Mutating a minibinder against human immunoglobulin superfamily member 10

The target is an Ig-like C2-type domain of human immunoglobulin superfamily member 10.

Target sequence: PPLINGLYTNRTVIKATAVRHSKKHFDCRAEGTPSPEVMWIMPDNIFLTAPYYGSRITVHKNGTLEIRNVRLSDSADFICVARNEGGESVLVVQLEVL

Starting binder sequence: SVEAEAAKMSRPELERELDRLGANMPAVRAYVYRQVAKKGSDEEARQELARLLANLIEWVSRQ

Modelled complex:
């Protein structure tokens, strides 16, 4: 299974905070052979694959999720899945917006 | 549309499609069932499953 941010776990959970109107990045740098694909599952149940370029949301080619102009409604779980033929790894980001 | 077609399906039909599409995506499948389990009624759960399955089908089609 792929590594996420250098860690080999099937479900890592991190907690994060961000101030309203700020910009926040969440790394999901996947490593593995074959090269893994990265998907972010957004709290509105939309699936985004790197790269993705939206008005407030970018998923960078390297897997990093960027949220611009953070809102209170962004307080939610964001889930990164890194997947290749050898398996998958999962990172859960629990974001609280202040 | 995919969303309209999924909205007409029974819970067992939706589950079969999710299991088929999610056979190689167990984290996505688990995520969908967790969201469905949060719903307070059987009909709300079916509707959520239909919505998530439609989103997954559309995502798969773009790959």
């Amino acid at each position: 299974p792929p590594l996420i941010n250098g860690l080999y776990t099937n479900r890592t959970v991190i907690k994060a905070t961000a101030v309203r109107h700020s910009k926040k990045h969440f790394d999901c740098r996947a490593e593995g052979t074959p090269s893994p694909e990265v998907m972010w599952i957004m709290p509105d149940n939309i699936f985004l694959t790197a790269p993705y370029y939206g008005s407030r949301i970018t998923v960078h080619k390297n897997g990093t999720l960027e949220i611009r102009n953070v809102r209170l409604s962004d307080s939610a779980d964001f889930i990164c899945v890194a997947r290749n033929e050898g398996g998958e790894s999962v990172l859960v980001v629990q974001l609280e917006v202040l | 549309s995919v969303e309209a077609e999924a909205a007409k399906m029974s819970r067992p039909e939706l589950e079969r499609e999710l299991d088929r599409l999610g056979a190689n995506m167990p984290a996505v499948r688990a995520y969908v069932y967790r969201q469905v389990a949060k719903k307070g009624s059987d009909e709300e759960a079916r509707q959520e499953l239909a919505r998530l399955l439609a989103n997954l089908i559309e995502w798969v089609s773009r790959q």

Every structure and every change in binding described here is a computed prediction, and none has been measured.

Would the L21V+P26K mutant bind the target less well than the starting design? No, it is predicted to bind far better, and it becomes the running best. Binder P26, at the start of helix 3, rests against target E88, whereas K26 hydrogen-bonds to E88 through its backbone. Proline has no backbone NH, so replacing it plausibly supplies a donor for the acidic side chain. Position 21, in helix 2, has no steady target contact before or after, and binder Y31 loses its packing against target N45. The new bond is an attractive explanation, but neither mutation is tested alone.

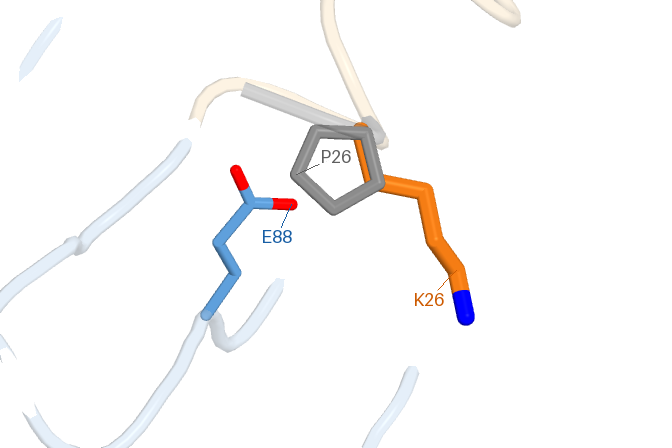
P26K beside target E88, with the old side chain in gray, the new one in orange and target residues in blue. The close-ups each come from a single predicted structure, whose polar contacts are dashed; a bond that most other predictions lack is treated as absent in the text.

Does L52Y strengthen the binder's hold on the target? No, predicted binding gets far weaker. Binder L52, in helix 4, lies against target N45, and with tyrosine there the complex cannot be modelled with confidence. The larger ring may not fit the space that leucine occupies.

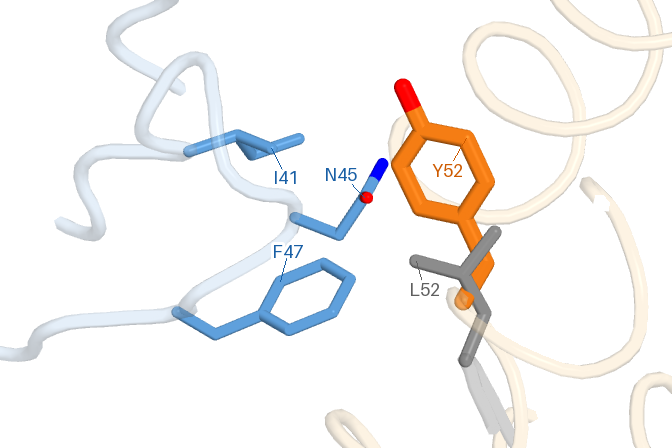
L52Y with target I41, N45 and F47.

Does E48S improve binding, or is it a liability? It is predicted to be a serious liability. Binder E48, in helix 4, hydrogen-bonds to target N45, while S48 makes no lasting contact. Serine is probably too short to reach, and it also gives up the negative charge.

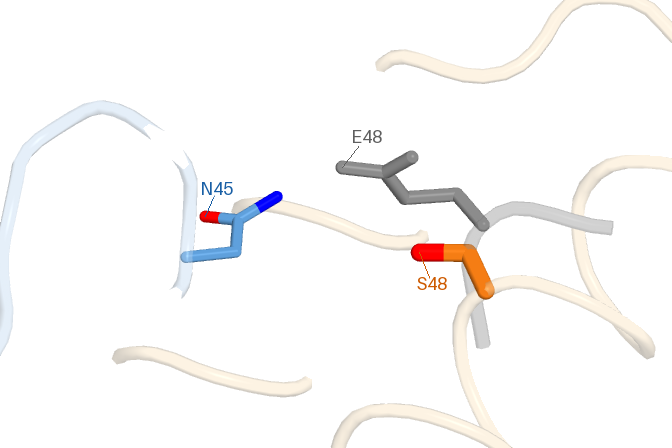
E48S near target N45.

What does L56A do to binding? It greatly weakens predicted binding. Binder L56, in helix 4, sits against the ring of target F47, and the mutant has no reliable placement on the target. Alanine's lone methyl group presumably covers too little of this hydrophobic surface.

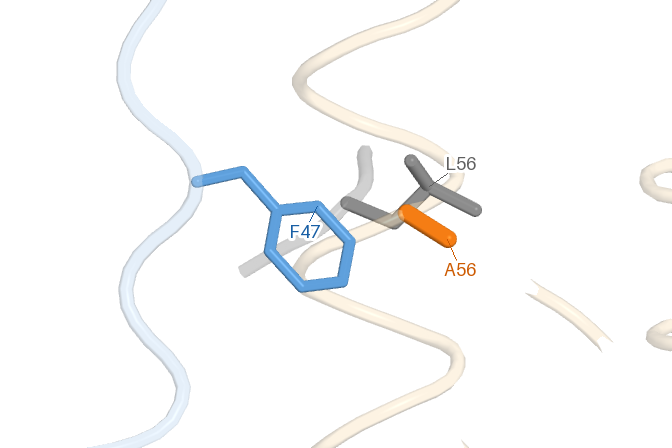
L56A next to target F47.

Would V28L+L52P bind less well than the running best? Yes, far less well, according to the prediction. Binder V28, in helix 3, touches target M39 and F47, and binder L52 touches target N45. How the mutant docks is uncertain. Proline may disrupt helix 4 and leucine may crowd position 28, but their effects cannot be separated here.

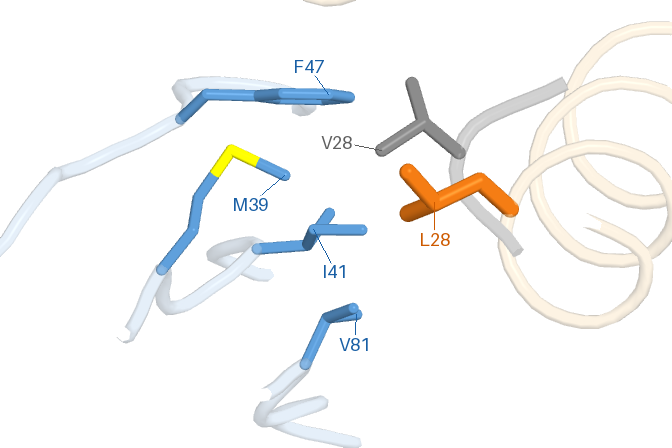
V28L among target M39, I41, F47 and V81.

Does Q63H strengthen the binder's grip? No, computed binding gets much weaker. Q63, the binder's last residue, only grazes target T49, while H63 forms a hydrogen bond to it. The contacts do not explain the loss, and they show that an added hydrogen bond need not mean a better design.

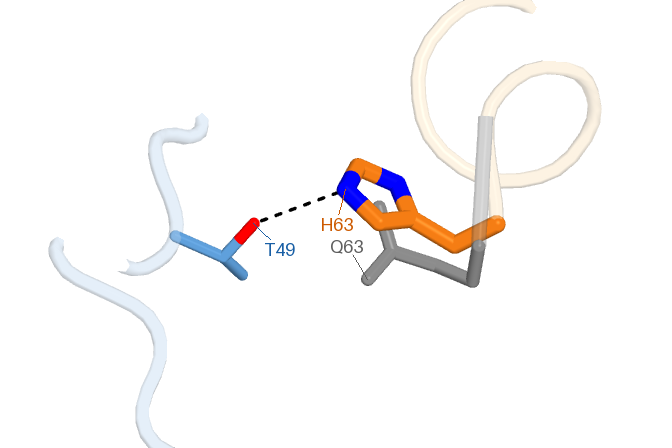
Q63H beside target T49.

Is E48Q an improvement or a liability? It is a major liability in the prediction. Binder E48 hydrogen-bonds to target N45, and the glutamine mutant yields no trustworthy complex. Glutamine has similar reach and can still form hydrogen bonds, which suggests that the charged carboxylate matters beyond side-chain length.

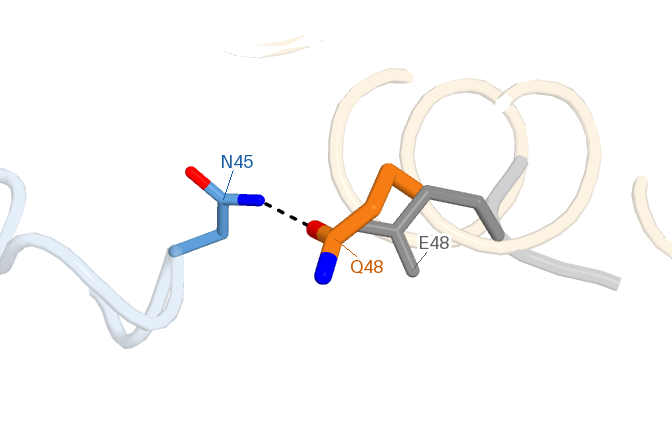
E48Q with target N45.

What does L56P do to binding? It is expected to weaken binding sharply. The mutation removes the leucine that meets target F47 and leaves the binding arrangement in doubt. Proline probably adds a second cost, since it cannot donate the backbone hydrogen bond that helix 4 uses here.

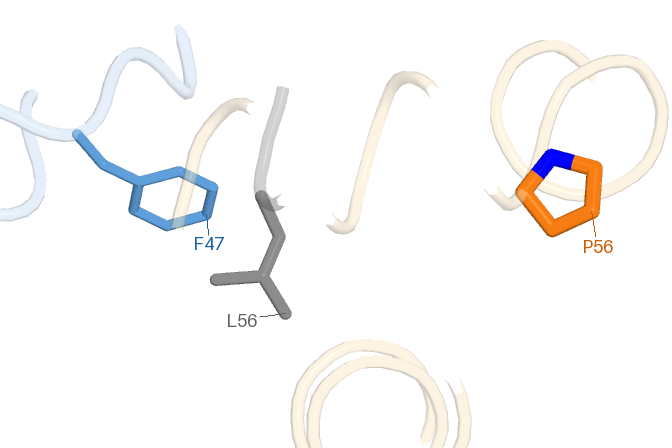
L56P and target F47, with the mutant laid onto the earlier design's pose.

Would the R34W mutant bind less well than the running best? Yes, it is predicted to bind far less well. Binder R34, in helix 3, only brushes target I79. A hydrophobic ring might seem suited to isoleucine, yet no dependable placement emerges. Tryptophan's bulk or the lost charge could be responsible, and so faint a contact does not settle which.

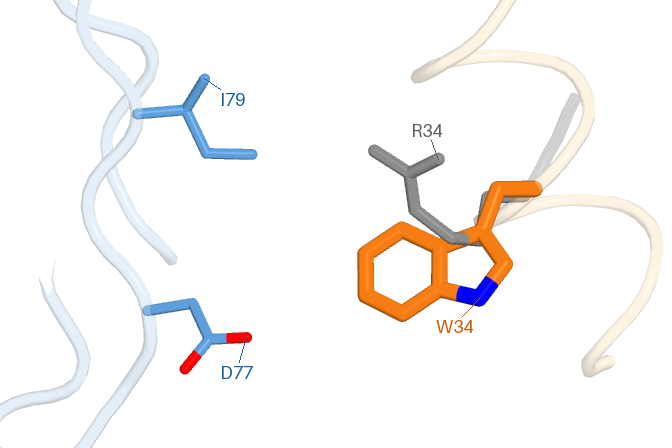
R34W near target D77 and I79.

Does N55Q strengthen how the binder holds the target? Yes, it strengthens predicted binding and joins L21V+P26K in the running best. Binder N55, in helix 4, hydrogen-bonds to the backbone of target N45 and leans on F47. Q55 keeps both contacts and also bonds to the backbone of F47, so its extra methylene seems to give the amide better reach along this strand.

Neighbors adjust as well. Binder Y31 regains its packing against target N45, and binder Q35 gains a hydrogen bond to that residue. Binder V28 leaves target M39 and F47 for V81, which binder A27 no longer touches.

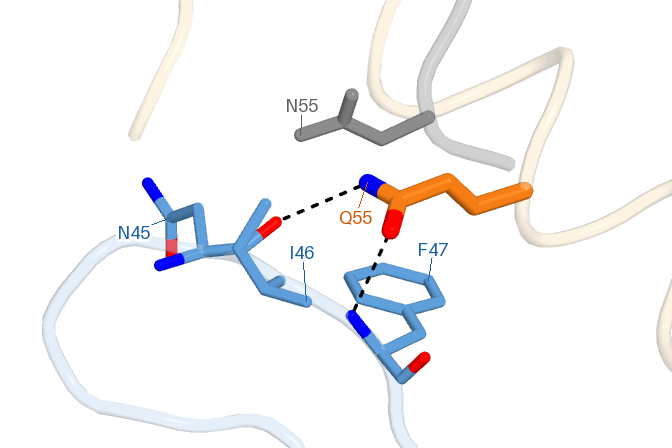
N55Q alongside target N45, I46 and F47.

Does E48K improve binding, or is it a liability? It is a severe predicted liability. Lysine reverses the charge of the glutamate that bonds to target N45, and the mutant cannot be placed reliably. With serine and glutamine also faring badly, a preference for negative charge at binder position 48 is the simplest inference.

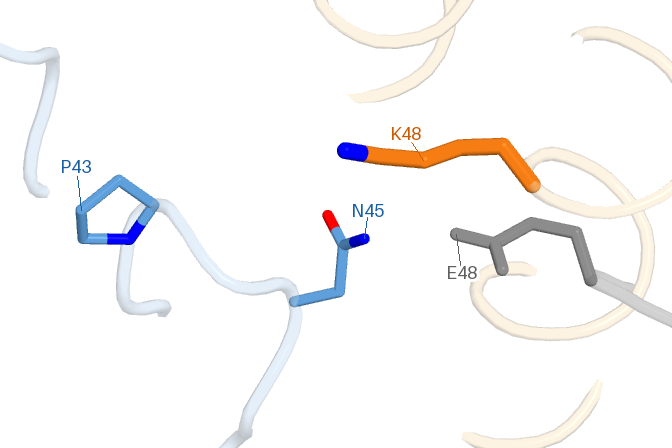
E48K near target P43 and N45.

What does L56Q do to binding? It weakens modelled binding greatly. Binder L56 offers target F47 a nonpolar surface, while glutamine offers a polar amide and gives an uncertain complex. Taken with alanine and proline, this suggests that the position needs hydrophobic bulk in a residue that suits a helix.

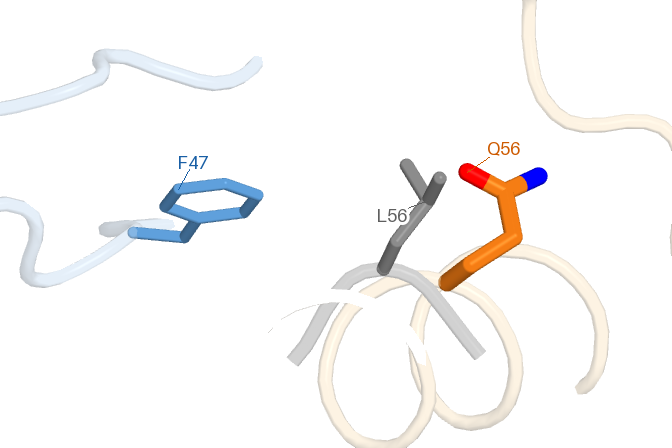
L56Q and target F47, with the mutant superimposed on the earlier design's pose.

Would V60E bind less well than the running best? Yes, it is predicted to bind less well. Binder V60, in helix 4, lightly touches target R83. Glutamate could in principle pair with that arginine, but E60 makes no steady target contact, and binder W59 loses contact with target V38. A nearby opposite charge does not guarantee a salt bridge.

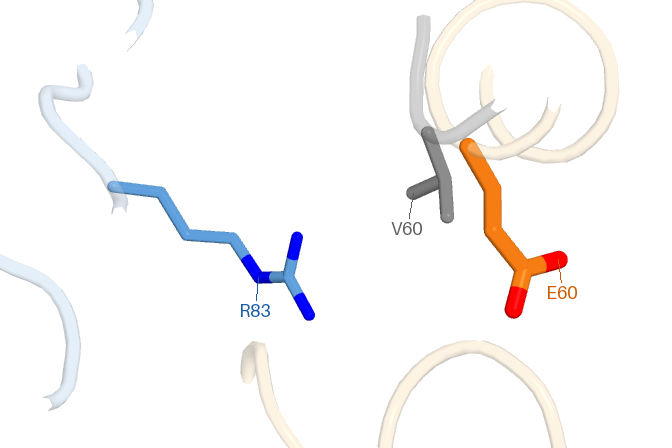
V60E near target R83.

Does Y31F+L56T tighten the binder's hold? No, predicted binding gets far weaker. Binder F31, in helix 3, still nestles against target I41, N45 and I79, but without the hydroxyl it loses tyrosine's hydrogen bond to N45. The smaller, more polar T56 scarcely reaches target F47, and binder W59 parts from target V38. Either mutation could account for the loss, or both together.

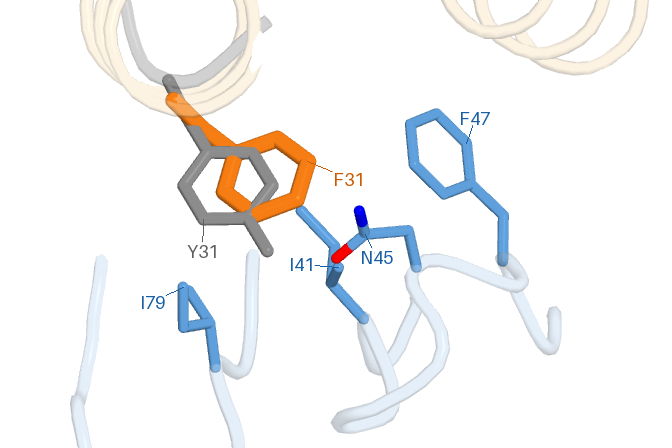
Y31F with target I41, N45, F47 and I79.

Is L52K a help to binding or a liability? It is computed to be a large liability. In the running best, binder L52 lies against both N45 and F47 of the target, and the lysine mutant has no convincing bound arrangement. Burying a charge there is probably costly. Since tyrosine also fares badly, a medium-sized nonpolar side chain seems to suit this spot.

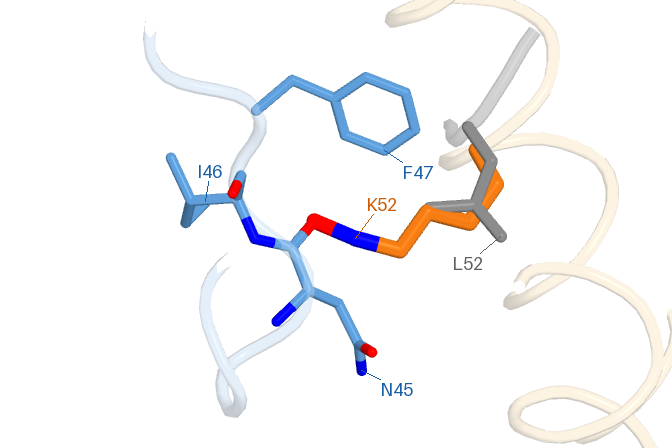
L52K beside target N45, I46 and F47.

What does Q55L do to binding? It greatly weakens predicted binding. Binder Q55 hydrogen-bonds to the target backbone at N45 and F47 and rests on F47, whereas L55 merely presses against N45. The binder shifts: its N24 gains a backbone hydrogen bond to target R83, its A27 meets target V81, its V28 trades target V81 for M39, and its Q35 lets go of target N45. Leucine's side chain cannot hydrogen-bond, so the amide likely helps keep the binder in register.

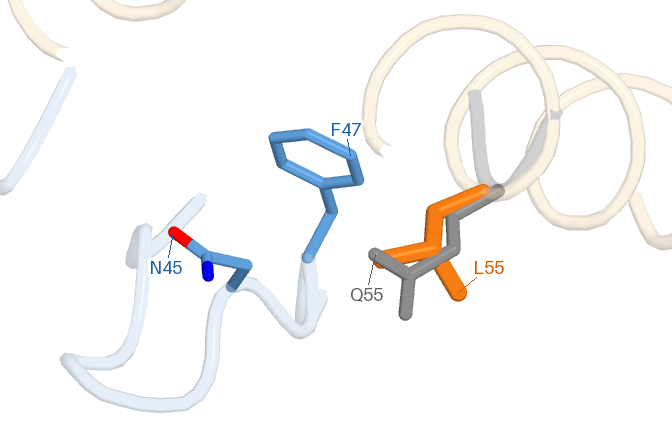
Q55L with target N45 and F47, the old binder laid onto the new pose.

Would Q63G bind less well than the running best? No, it is predicted to bind about as well, and the running best keeps Q63. That residue now touches target E37 and hydrogen-bonds to target R83, while glycine only skims both. These contacts appear to add little, perhaps because a chain end is mobile, although that leaves the histidine result unexplained.

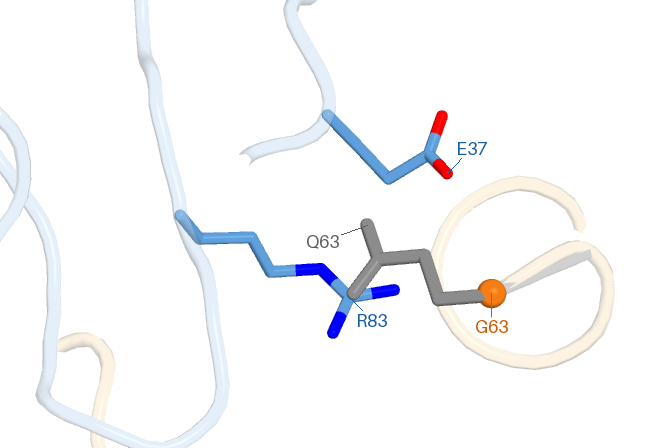
Q63G near target E37 and R83.

Does Y31G strengthen the binder's hold on the target? No, binding is expected to get far weaker. Binder Y31 covers target I41, N45 and I79 and hydrogen-bonds to N45, and without it no credible complex is found. Glycine removes both ring and hydroxyl, and may also loosen helix 3.

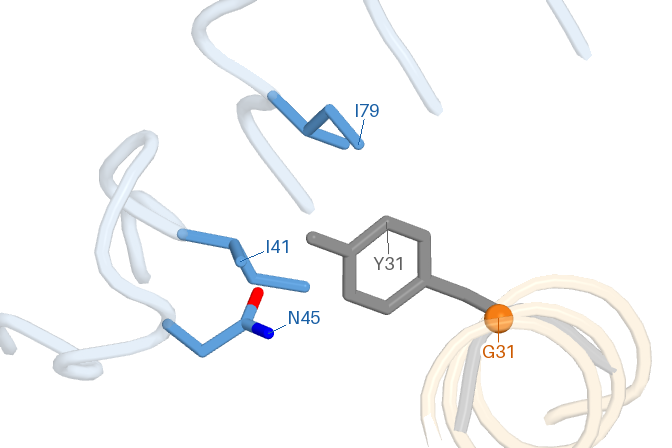
Y31G with target I41, N45 and I79, the mutant laid onto the earlier design's pose.

Does W59F improve binding, or is it a liability? It improves predicted binding and is carried forward. Binder W59, in helix 4, contacts target E37, V38, M39, T49, V81 and R83, and F59 keeps all of these but V81. Binder N24 now touches target G87 and hydrogen-bonds to the backbone of E85, while the backbone of binder V28 bonds to target E88.

The smaller ring may let the binder settle more comfortably. In exchange, binder E48 loses its bond to target N45 and binder L56 its packing against target F47, so those contacts alone may not explain why the two positions are so sensitive.

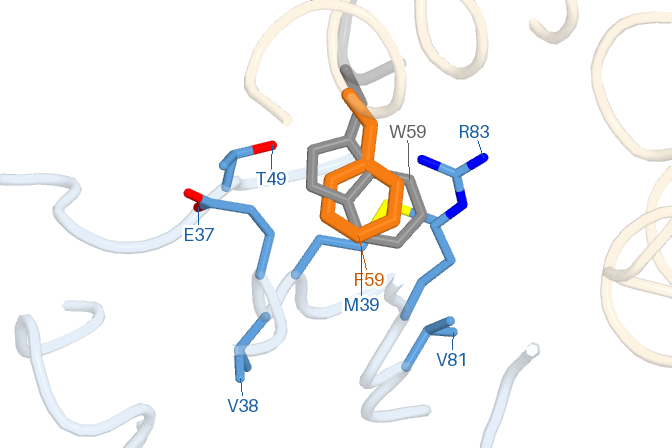
W59F among target E37, V38, M39, T49, V81 and R83.

The best design overall carries L21V+P26K+N55Q+W59F. It is predicted to bind far better than the start, and its interface is modelled with confidence.

Final binder sequence: SVEAEAAKMSRPELERELDRVGANMKAVRAYVYRQVAKKGSDEEARQELARLLAQLIEFVSRQ

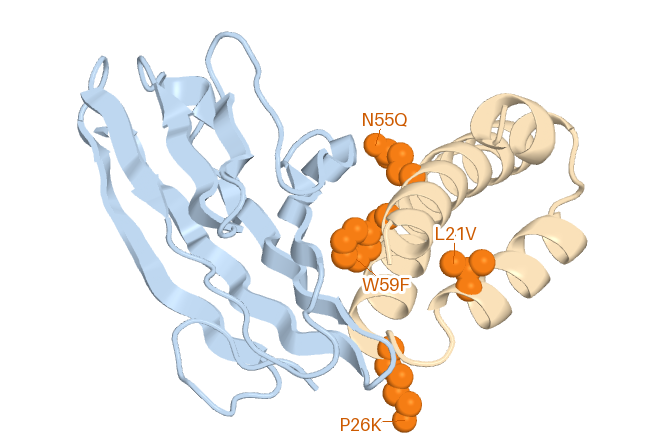
The whole final complex, with the target in pale blue, the binder in pale orange and side chains that differ from the start as orange spheres.

The predictions favor a binder that meets the target strand from N45 to F47 with both hydrogen bonds and nonpolar packing. On the binder, that means glutamine at 55 to reach the strand's backbone and leucine at 52 against its side chains. Tyrosine at 31 bonds to target N45 while covering I41 and I79, and binder Q35 and R51 add further bonds to N45. Glutamate at binder position 48 and leucine at 56 are preferred to every replacement tried, even though their earlier contacts are missing from the final model.

Elsewhere, the predictions favor phenylalanine over tryptophan at binder position 59, on the target patch around M39, T49 and R83. Target E88 is met by the backbone of binder residues 26 to 28, which argues for avoiding proline at 26, although that mutation is seen only together with L21V.

The changes to avoid in the binder, as predicted, are losing the acid at 48, putting a large ring or a positive charge at 52, shrinking 56 or making it polar, and replacing the amide at 55 with a hydrocarbon. Proline within helix 4 and glycine at 31 are also disfavored. So are tryptophan at 34, glutamate at 60 and histidine at 63, each of which seems to offer a new contact at the edge of the interface yet lowers predicted binding.